The target was a pyridoxamine 5'-phosphate oxidase family protein from an Acidimicrobiia bacterium.

Target sequence: MEPITKAQCQRLLAEEPVGHLAVIADDEPYVTPISFVHMNDAVYLRTGPGRRLTALLAGGRCCIEVSRYSNEQGDWESVLVFGTAEVVEESGEEADAIGLLLVKYRNVFGSALAFSRPTPLAPQEVVVKVPIDEMSGRSSGAGFAPRTRPGRL

Starting minibinder sequence: NYFEARLEGLDDETLVRDFRYALHAYKSYKEANPGEDASETPQGRSFRELMADLIKEIKDREIADELLEELGAQ

Structure prediction before any mutation:
């Protein structure tokens, strides 16, 4: 398992469609899948009322995991992002985050995935920003991915 | 094309609002990248392609004139 560069972490955040957001809810870990974008040293997501949003608003530190697996080479990469969530209140920043979500998920939400915004209206849905206070990444091999496979078992 | 079928399922207000969000984010992207031809970067092309898909669907509909004016598209 090898560390990866900040640039490689940022590429993973830009390219991968699914992240997992970990929060502490009622003194236990609670992990949910998210659609997200990376912009301005922060991760943005939309979320409605529920256990996740309640935990985020409680002000605790959260963690976002993003990973991918190369089916052709059997390689993987993983990134962890830590920070404390805040609701985006400025309308221009909110619009930027939503526009980026629309772009990122235009072609990813095929037959198995919806274009994932309720409009206007998930009533009470908000845009949440997680400013990155710590980011680290790992891979299965040196650099981005090893190109050599072992024989079959 | 599943994405095209997905767009056909959006109501008119949603379609117009999504275009406005995409346009706002595209303008912000260009402002953040002033030393480049931002419209021709991979990210810039992704914005333009999304907006083109939305505009095509908007043109295929008879959307009320007040919503079209909100688009600011010409």
């Amino acid at each position: 398992m090898e560390p990866i560069t900040k640039a490689q972490c940022q590429r993973l955040l830009a390219e991968e469609p699914v992240g997992h957001l970990a929060v502490i809810a009622d003194d236990e870990p609670y992990v949910t899948p998210i659609s997200f974008v990376h912009m301005n040293d922060a991760v943005y997501l939309r979320t409605g009322p529920g256990r996740r949003l309640t935990a985020l608003l409680a002000g605790g530190r959260c963690c976002i995991e993003v990973s991918r697996y190369s089916n052709e080479q059997g390689d993987w990469e993983s990134v962890l992002v830590f920070g404390t969530a805040e609701v985006v209140e400025e309308s221009g920043e909110e619009a930027d985050a939503i526009g980026l979500l629309l772009v990122k998920y235009r072609n990813v939400f095929g037959s198995a995935l919806a274009f994932s915004r309720p409009t206007p209206l998930a009533p009470q849905e908000v845009v949440v920003k997680v400013p990155i206070d710590e980011m680290s990444g790992r891979s299965s091999g040196a650099g981005f991915a090893p190109r050599t496979r072992p024989g079959r078992l | 094309n599943y994405f095209e079928a997905r767009l056909e399922g959006l109501d008119d207000e949603t379609l117009v609002r999504d275009f406005r969000y995409a346009l706002h984010a595209y303008k912000s992207y260009k402002e953040a990248n002033p030393g480049e031809d931002a419209s021709e970067t991979p990210q810039g092309r992704s914005f333009r392609e999304l907006m083109a898909d939305l505009i095509k669907e908007i043109k295929d509909r008879e959307i009320a004139d007040e919503l079209l004016e909100e688009l600011g598209a010409q």

All structures and binding outcomes here were predicted by computation, not measured.

## Round 1: positions 50 and 53

The substitutions p.Leu50Ile and p.Asp53Thr altered binder helix 3, where Leu50 had rested against target Leu102, Val103 and Arg106, and Asp53 had formed a salt bridge with that arginine. The pair likely disfavored complex formation strongly, so the starting design remained the baseline. No reliable binding arrangement emerged. Two β-branched residues may have strained the helix while also removing a charge pair.

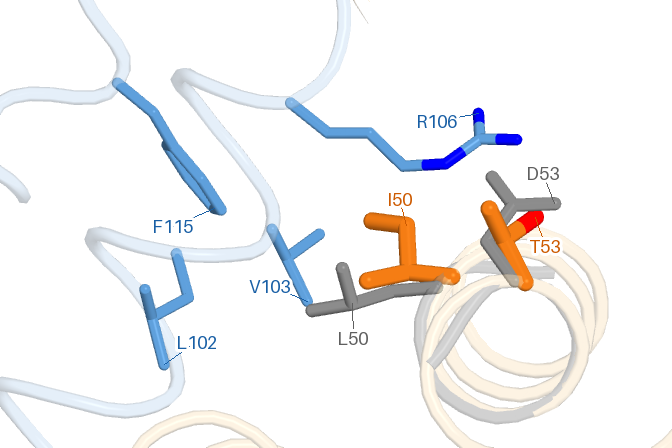
Substitutions p.Leu50Ile and p.Asp53Thr are overlaid on the earlier pose, with old side chains gray, new ones orange, and target Leu102, Val103 and Arg106 blue. Dashes in these pictures mark polar contacts in a single prediction; some don't hold up in repeat predictions, and the text doesn't count them.

## Round 2: positions 18 and 50

Next, p.Asp18Glu accompanied p.Leu50Gln. Both original residues had touched target Leu102, and Asp18, on binder helix 2, had also paired with target Arg117. Much weaker binding was computed, and the binder could not be placed with confidence. A polar amide probably suited the hydrophobic patch around target Leu102 and Val103 poorly.

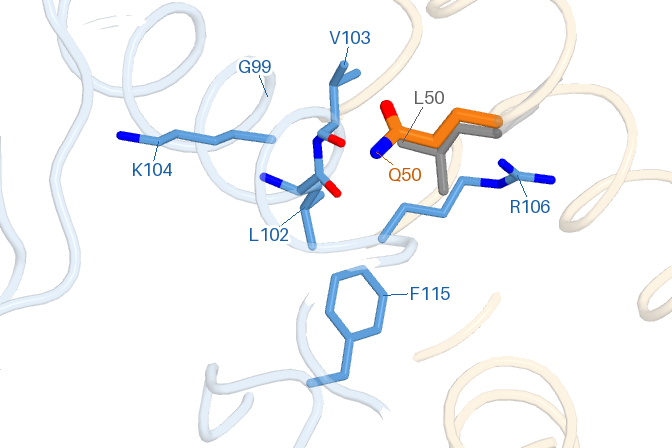
Substitution p.Leu50Gln is overlaid on the earlier pose beside target Leu102, Val103 and Arg106.

## Round 3: positions 24 and 50

This round combined p.His24Tyr with p.Leu50Lys. On binder helix 2, His24 had lain against target Gly92 and Ala95 and hydrogen-bonded to Asp96. The variant was expected to bind far more weakly than the baseline. Its position on the target was uncertain. Lysine would have brought positive charge close to target Arg106, though the larger tyrosine could also have interfered.

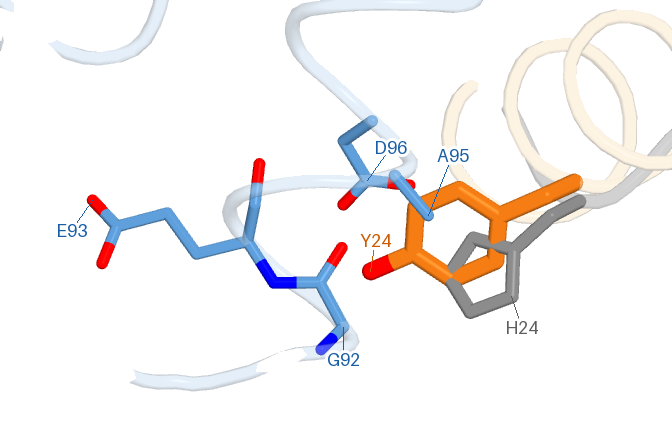
Substitution p.His24Tyr is overlaid on the earlier pose near target Gly92, Ala95 and Asp96.

## Round 4: positions 2 and 17

The substitutions were p.Tyr2Pro and p.Arg17Lys. Tyr2, at the start of binder helix 1, had contacted target Phe109 and Gly110, while Arg17 on helix 2 had no consistent partner. Together they likely favored complex formation, and the variant became the baseline.

Pro2 kept the Phe109 contact, and Lys17 remained unengaged. The binder shifted, its Arg6 gaining a hydrogen bond to the backbone of target Tyr105 and its Thr14 meeting target Pro120. Proline is well tolerated at the start of a helix, and the benefit may have come from this repositioning.

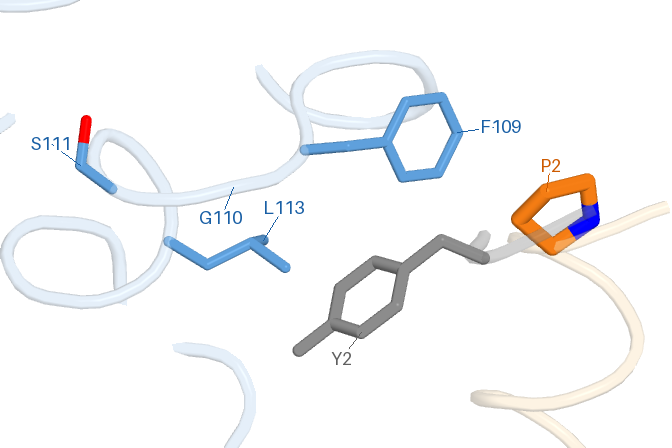
Substitution p.Tyr2Pro is shown with target Phe109 and Gly110.

## Round 5: positions 2 and 6

Both p.Pro2Trp and p.Arg6Phe fell in binder helix 1. Pro2 had touched target Phe109, while Arg6 had hydrogen-bonded to the backbone of target Tyr105 and Arg106 and leaned on Leu113. Computed binding was essentially unaltered, and the baseline stayed. Trp2 spread across target Arg106, Phe109 and Gly110, and Phe6 met target Arg117. The added aromatic packing perhaps offset the lost hydrogen bonds.

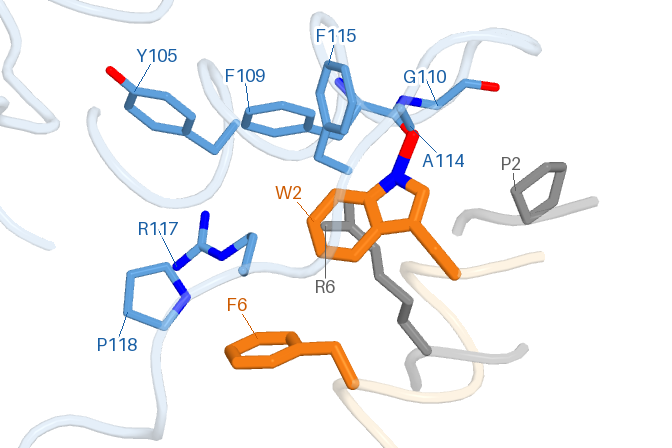
Substitutions p.Arg6Phe and p.Pro2Trp appear with target Tyr105, Phe109, Gly110 and Arg117.

## Round 6: positions 14 and 53

Here p.Thr14Val came with p.Asp53Ser. Thr14 on binder helix 2 had touched target Pro120, and Asp53 had paired with target Arg106. The variant was predicted to bind more weakly than the baseline and was dropped. Val14 contacted target Thr119, while Ser53 found no lasting partner. The binder moved, losing its Pro2 contact with target Phe109 and its Arg6 bond to target Tyr105. Losing the salt bridge plausibly contributed.

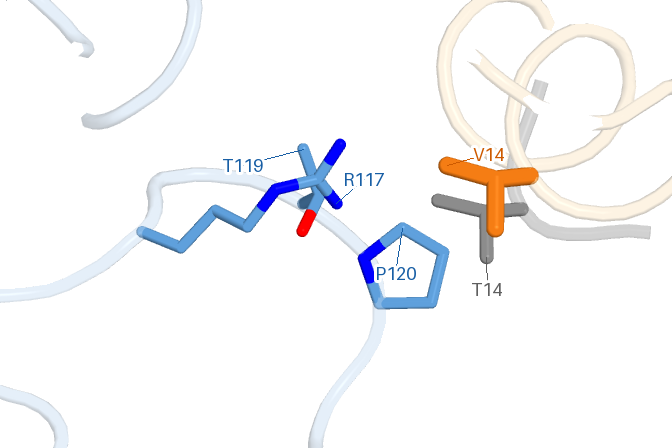
Substitution p.Thr14Val is shown beside target Thr119 and Pro120.

## Round 7: positions 2 and 3

The substitution p.Pro2Trp returned alongside p.Phe3Asp. Binder Pro2 and Phe3 had rested on target Phe109 and Arg106, respectively. The combination likely disfavored complex formation and was not kept. Both new residues only grazed the target. In the shifted pose, binder Asp18 paired with target Arg117, but the contacts gained in round 4 disappeared. Since Trp2 had been tolerated in round 5, removal of the Phe3 ring seemed the likelier cause.

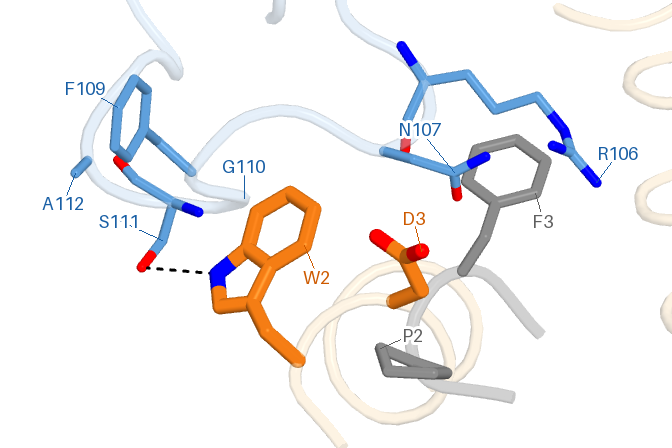
Substitutions p.Pro2Trp and p.Phe3Asp appear with target Arg106, Asn107, Phe109 and Gly110.

## Round 8: positions 21 and 49

This round paired p.Tyr21Met with p.Glu49Leu. Tyr21 on binder helix 2 had covered target Ala95 and Ile98, and Glu49 on helix 3 had formed a salt bridge with target Arg106. The computation gave much weaker binding. Met21 retained both neighbors, Leu49 scarcely reached Arg106, and a shift in pose cost binder Arg6 its bond to target Tyr105. A sizable hydrophobic residue beside the arginine may have been unfavorable, but neither substitution was tested alone.

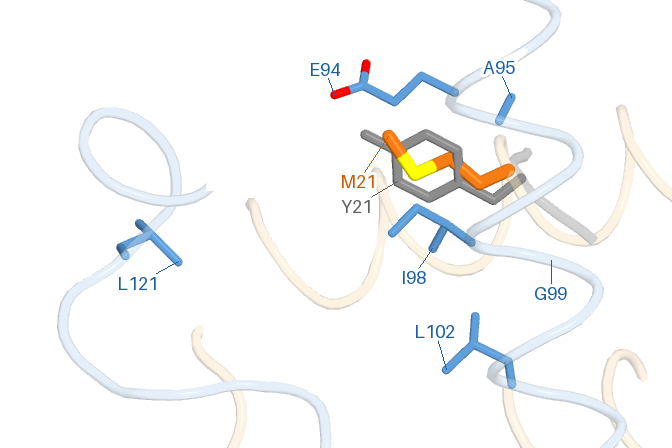
Substitution p.Tyr21Met is shown with target Ala95 and Ile98.

## Round 9: positions 21 and 50

The substitutions p.Tyr21Trp and p.Leu50Lys replaced residues that had lain along one target helix, Tyr21 at Ala95 and Ile98, and Leu50 at Leu102, Val103 and Arg106. Far weaker binding than the baseline's was expected. No dependable pose was found. Lys50 had accompanied the same result in round 3, which pointed to the charge without clearing the bulky tryptophan.

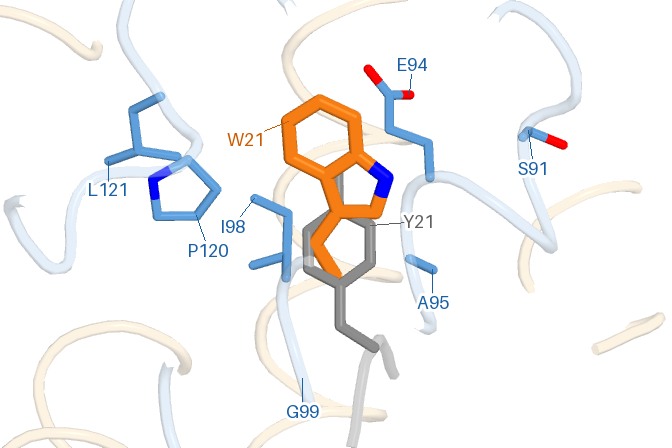
Substitution p.Tyr21Trp appears near target Glu94, Ala95 and Ile98.

## Round 10: positions 2 and 18

Two arginines entered through p.Pro2Arg and p.Asp18Arg. In the baseline, Pro2 had touched target Phe109, and Asp18 target Leu102. The pair likely hindered complex formation severely, leaving the binding geometry unresolved. Reversing the charge at binder position 18 may have caused repulsion from nearby target Arg117.

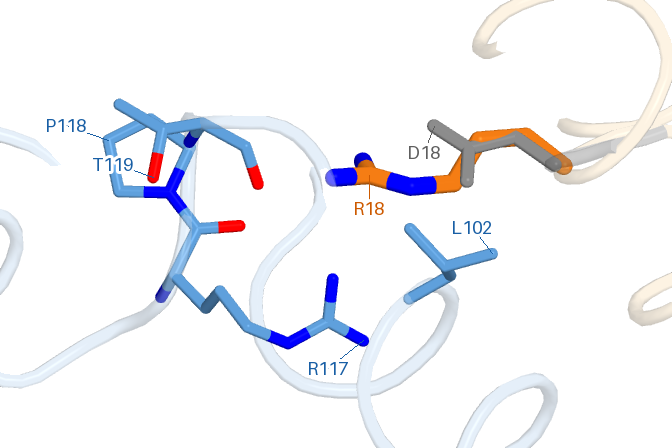
Substitution p.Asp18Arg is overlaid on the earlier pose beside target Leu102 and Arg117.

## Round 11: positions 10 and 49

Next came p.Leu10Ile and p.Glu49Asp. Leu10, in a binder loop, had brushed target Pro118, and Glu49 had paired with target Arg106. Binding was computed to be about the same, so the baseline stood. Ile10 made no steady contact, and the shorter Asp49 hardly reached Arg106. Contacts with target Phe109, Tyr105 and Pro120 were lost, but binder Asp18 gained a salt bridge to target Arg117, possibly compensating.

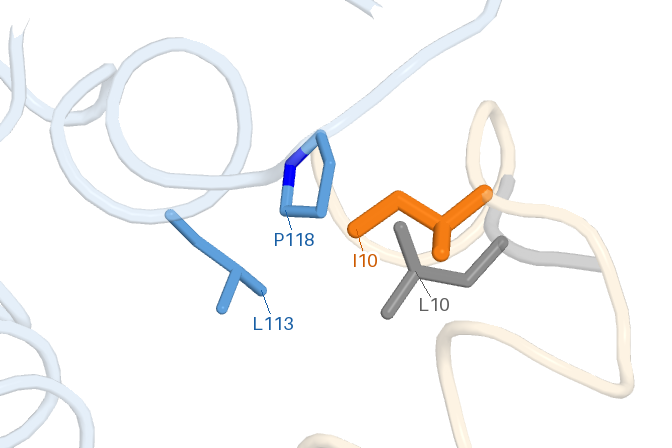
Substitution p.Leu10Ile is shown with target Leu113 and Pro118.

## Round 12: positions 43 and 49

Binder helix 3 received p.Gln43Val and p.Glu49Tyr. Gln43 had skimmed target Leu100 and Val103, while Glu49 had held its salt bridge to target Arg106. The variant was expected to bind more weakly than the baseline and was set aside. Val43 had no consistent partner, and Tyr49 met Arg106 only lightly. Bulk at position 49 or valine's low helix propensity could have been responsible.

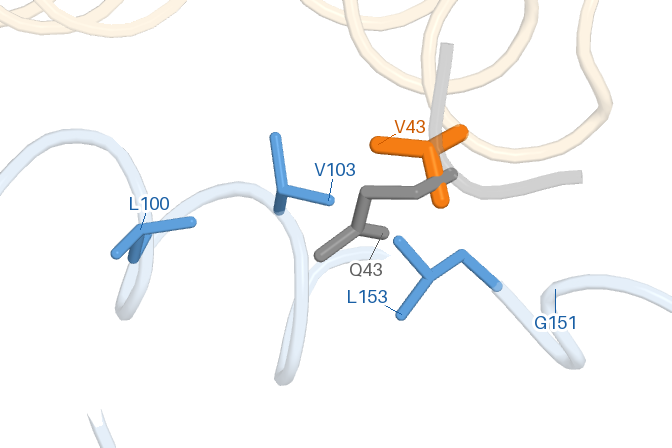
Substitution p.Gln43Val appears beside target Leu100 and Val103.

## Round 13: positions 21 and 28

Binder helix 2 received p.Tyr21Ser and p.Ser28Thr. Tyr21 had sat against target Ala95 and Ile98, and Ser28 had hydrogen-bonded to target Asp96. The substitutions likely favored complex formation, and both entered the baseline.

Ser21 kept the same neighbors, while Thr28 preserved the hydrogen bond and added packing against Asp96. New salt bridges joined binder Lys17 to target Glu94 and binder Asp18 to target Arg46, although binder Arg6 came close to the like-charged target Arg117. The smaller serine may have let helix 2 settle more snugly, with threonine's methyl group adding contact, but their contributions were not separated.

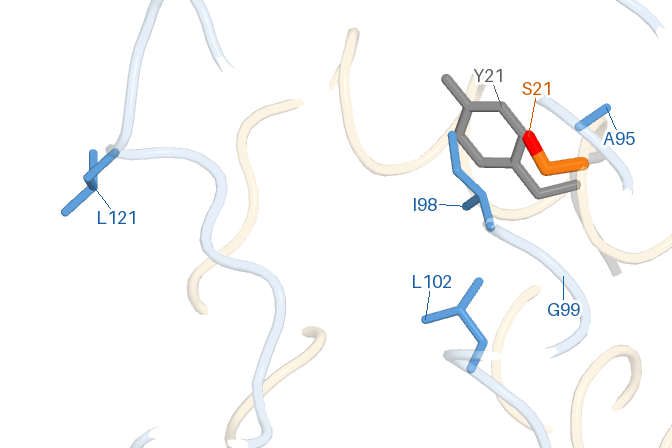
Substitution p.Tyr21Ser is shown with target Ala95, Ile98 and Leu102.

## Round 14: positions 13 and 49

The substitutions p.Glu13Ala and p.Glu49Ala removed two binder carboxylates. Glu13 on helix 2 had no regular partner, whereas Glu49 had paired with target Arg106. Computed binding was about unchanged, and neither was carried forward. Ala49 made only glancing contact with Arg106. That salt bridge therefore seemed dispensable, perhaps because binder Asp53 served the same arginine, and its loss alone probably did not explain rounds 8 and 12.

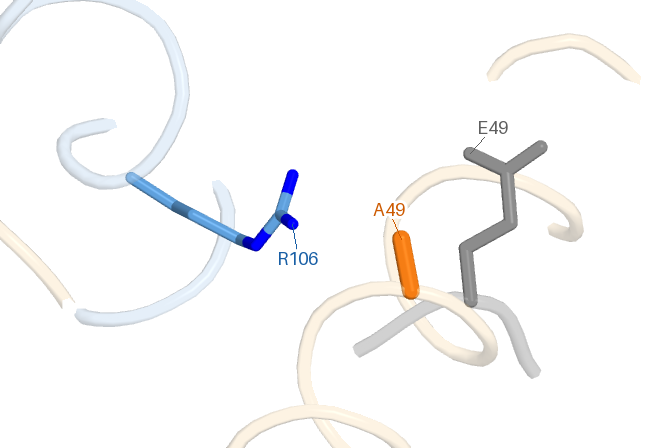
Substitution p.Glu49Ala appears beside target Arg106.

## Round 15: positions 25 and 46

This round joined p.Ala25Gln to p.Ser46Gly. Ala25 on binder helix 2 had contacted target Asp96 and Gly99, and Ser46 on helix 3 had brushed target Val103. The variant was predicted to bind far more weakly than the baseline. It could not be positioned reliably. Glutamine probably lacked room against the target helix, and glycine may have destabilized binder helix 3.

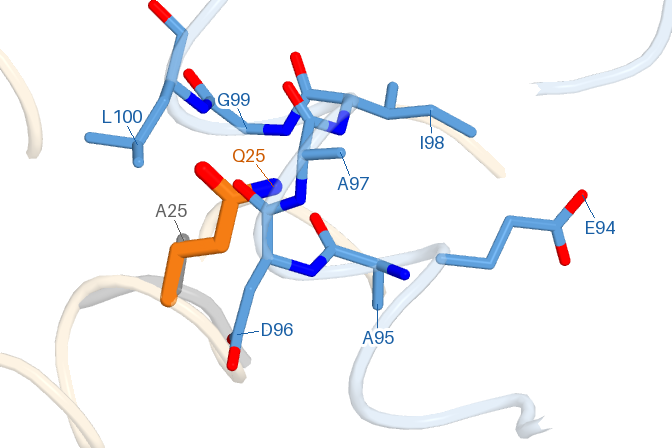
Substitution p.Ala25Gln is overlaid on the earlier pose near target Asp96 and Gly99.

## Round 16: positions 43 and 50

The substitutions were p.Gln43Arg and p.Leu50Pro. Binder Gln43 had lightly touched target Leu100 and Val103, and Leu50 had nestled against target Leu102, Val103 and Arg106. The pair likely disfavored complex formation heavily, and no trustworthy pose resulted. Proline within helix 3 would presumably have distorted the backbone as well as removing leucine's packing.

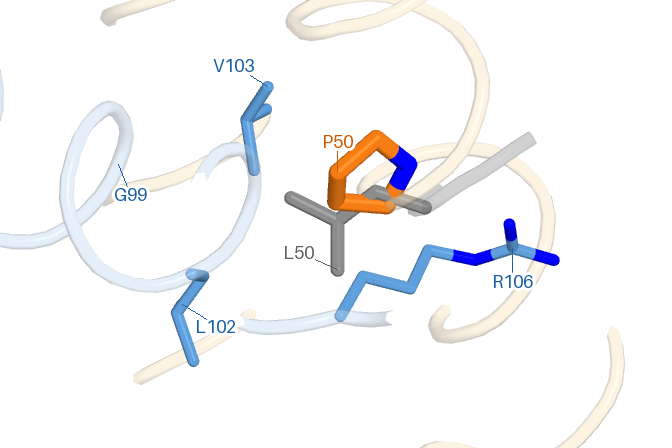
Substitution p.Leu50Pro is overlaid on the earlier pose with target Leu102, Val103 and Arg106.

## Round 17: positions 6 and 25

Here p.Arg6Gln accompanied p.Ala25Glu. Binder Arg6 had lain against target Arg117 despite their shared charge, and Ala25 had faced target Asp96 and Gly99. Much weaker binding was computed, with no well-defined complex. Glutamate may have crowded the target helix and repelled Asp96, outweighing any relief from separating the arginines.

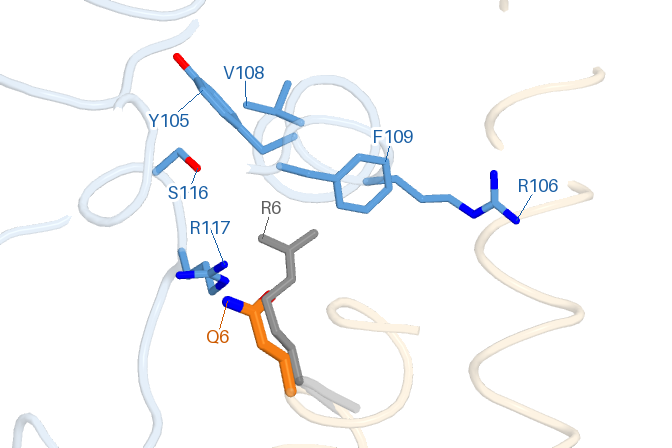
Substitution p.Arg6Gln is overlaid on the earlier pose near target Tyr105, Arg106 and Arg117.

## The resulting design

The best design came from round 13 and carried p.Tyr2Pro, p.Arg17Lys, p.Tyr21Ser and p.Ser28Thr. It was predicted to bind far better than the starting design, with a confidently modelled interface.

Final sequence: NPFEARLEGLDDETLVKDFRSALHAYKTYKEANPGEDASETPQGRSFRELMADLIKEIKDREIADELLEELGAQ

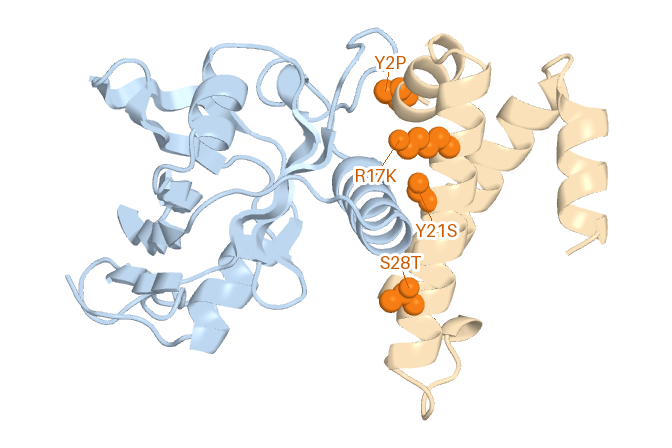
The whole final complex is shown with the target pale blue, the binder pale orange, and side chains that differ from the start as orange spheres.

The predictions favored binder helices 2 and 3 lying against the target's helical stretch from Gly92 to Arg106. On helix 2, that meant small residues at 21 and 25, His24 and Thr28 hydrogen-bonding to target Asp96, and Lys17 and Asp18 complementing target Glu94 and Arg46. On helix 3, it meant hydrophobic Phe47 and Leu50 over target Val103, with Asp53 paired to target Arg106. Binder Phe3 also covered that arginine, while position 49 tolerated alanine or aspartate.

Because substitutions always came in pairs, these preferences remained inferences. The predictions argued most consistently against replacing binder Leu50 or enlarging Ala25, and more tentatively against positive charge at 18, large hydrophobic residues at 49, or giving up Phe3 or Asp53.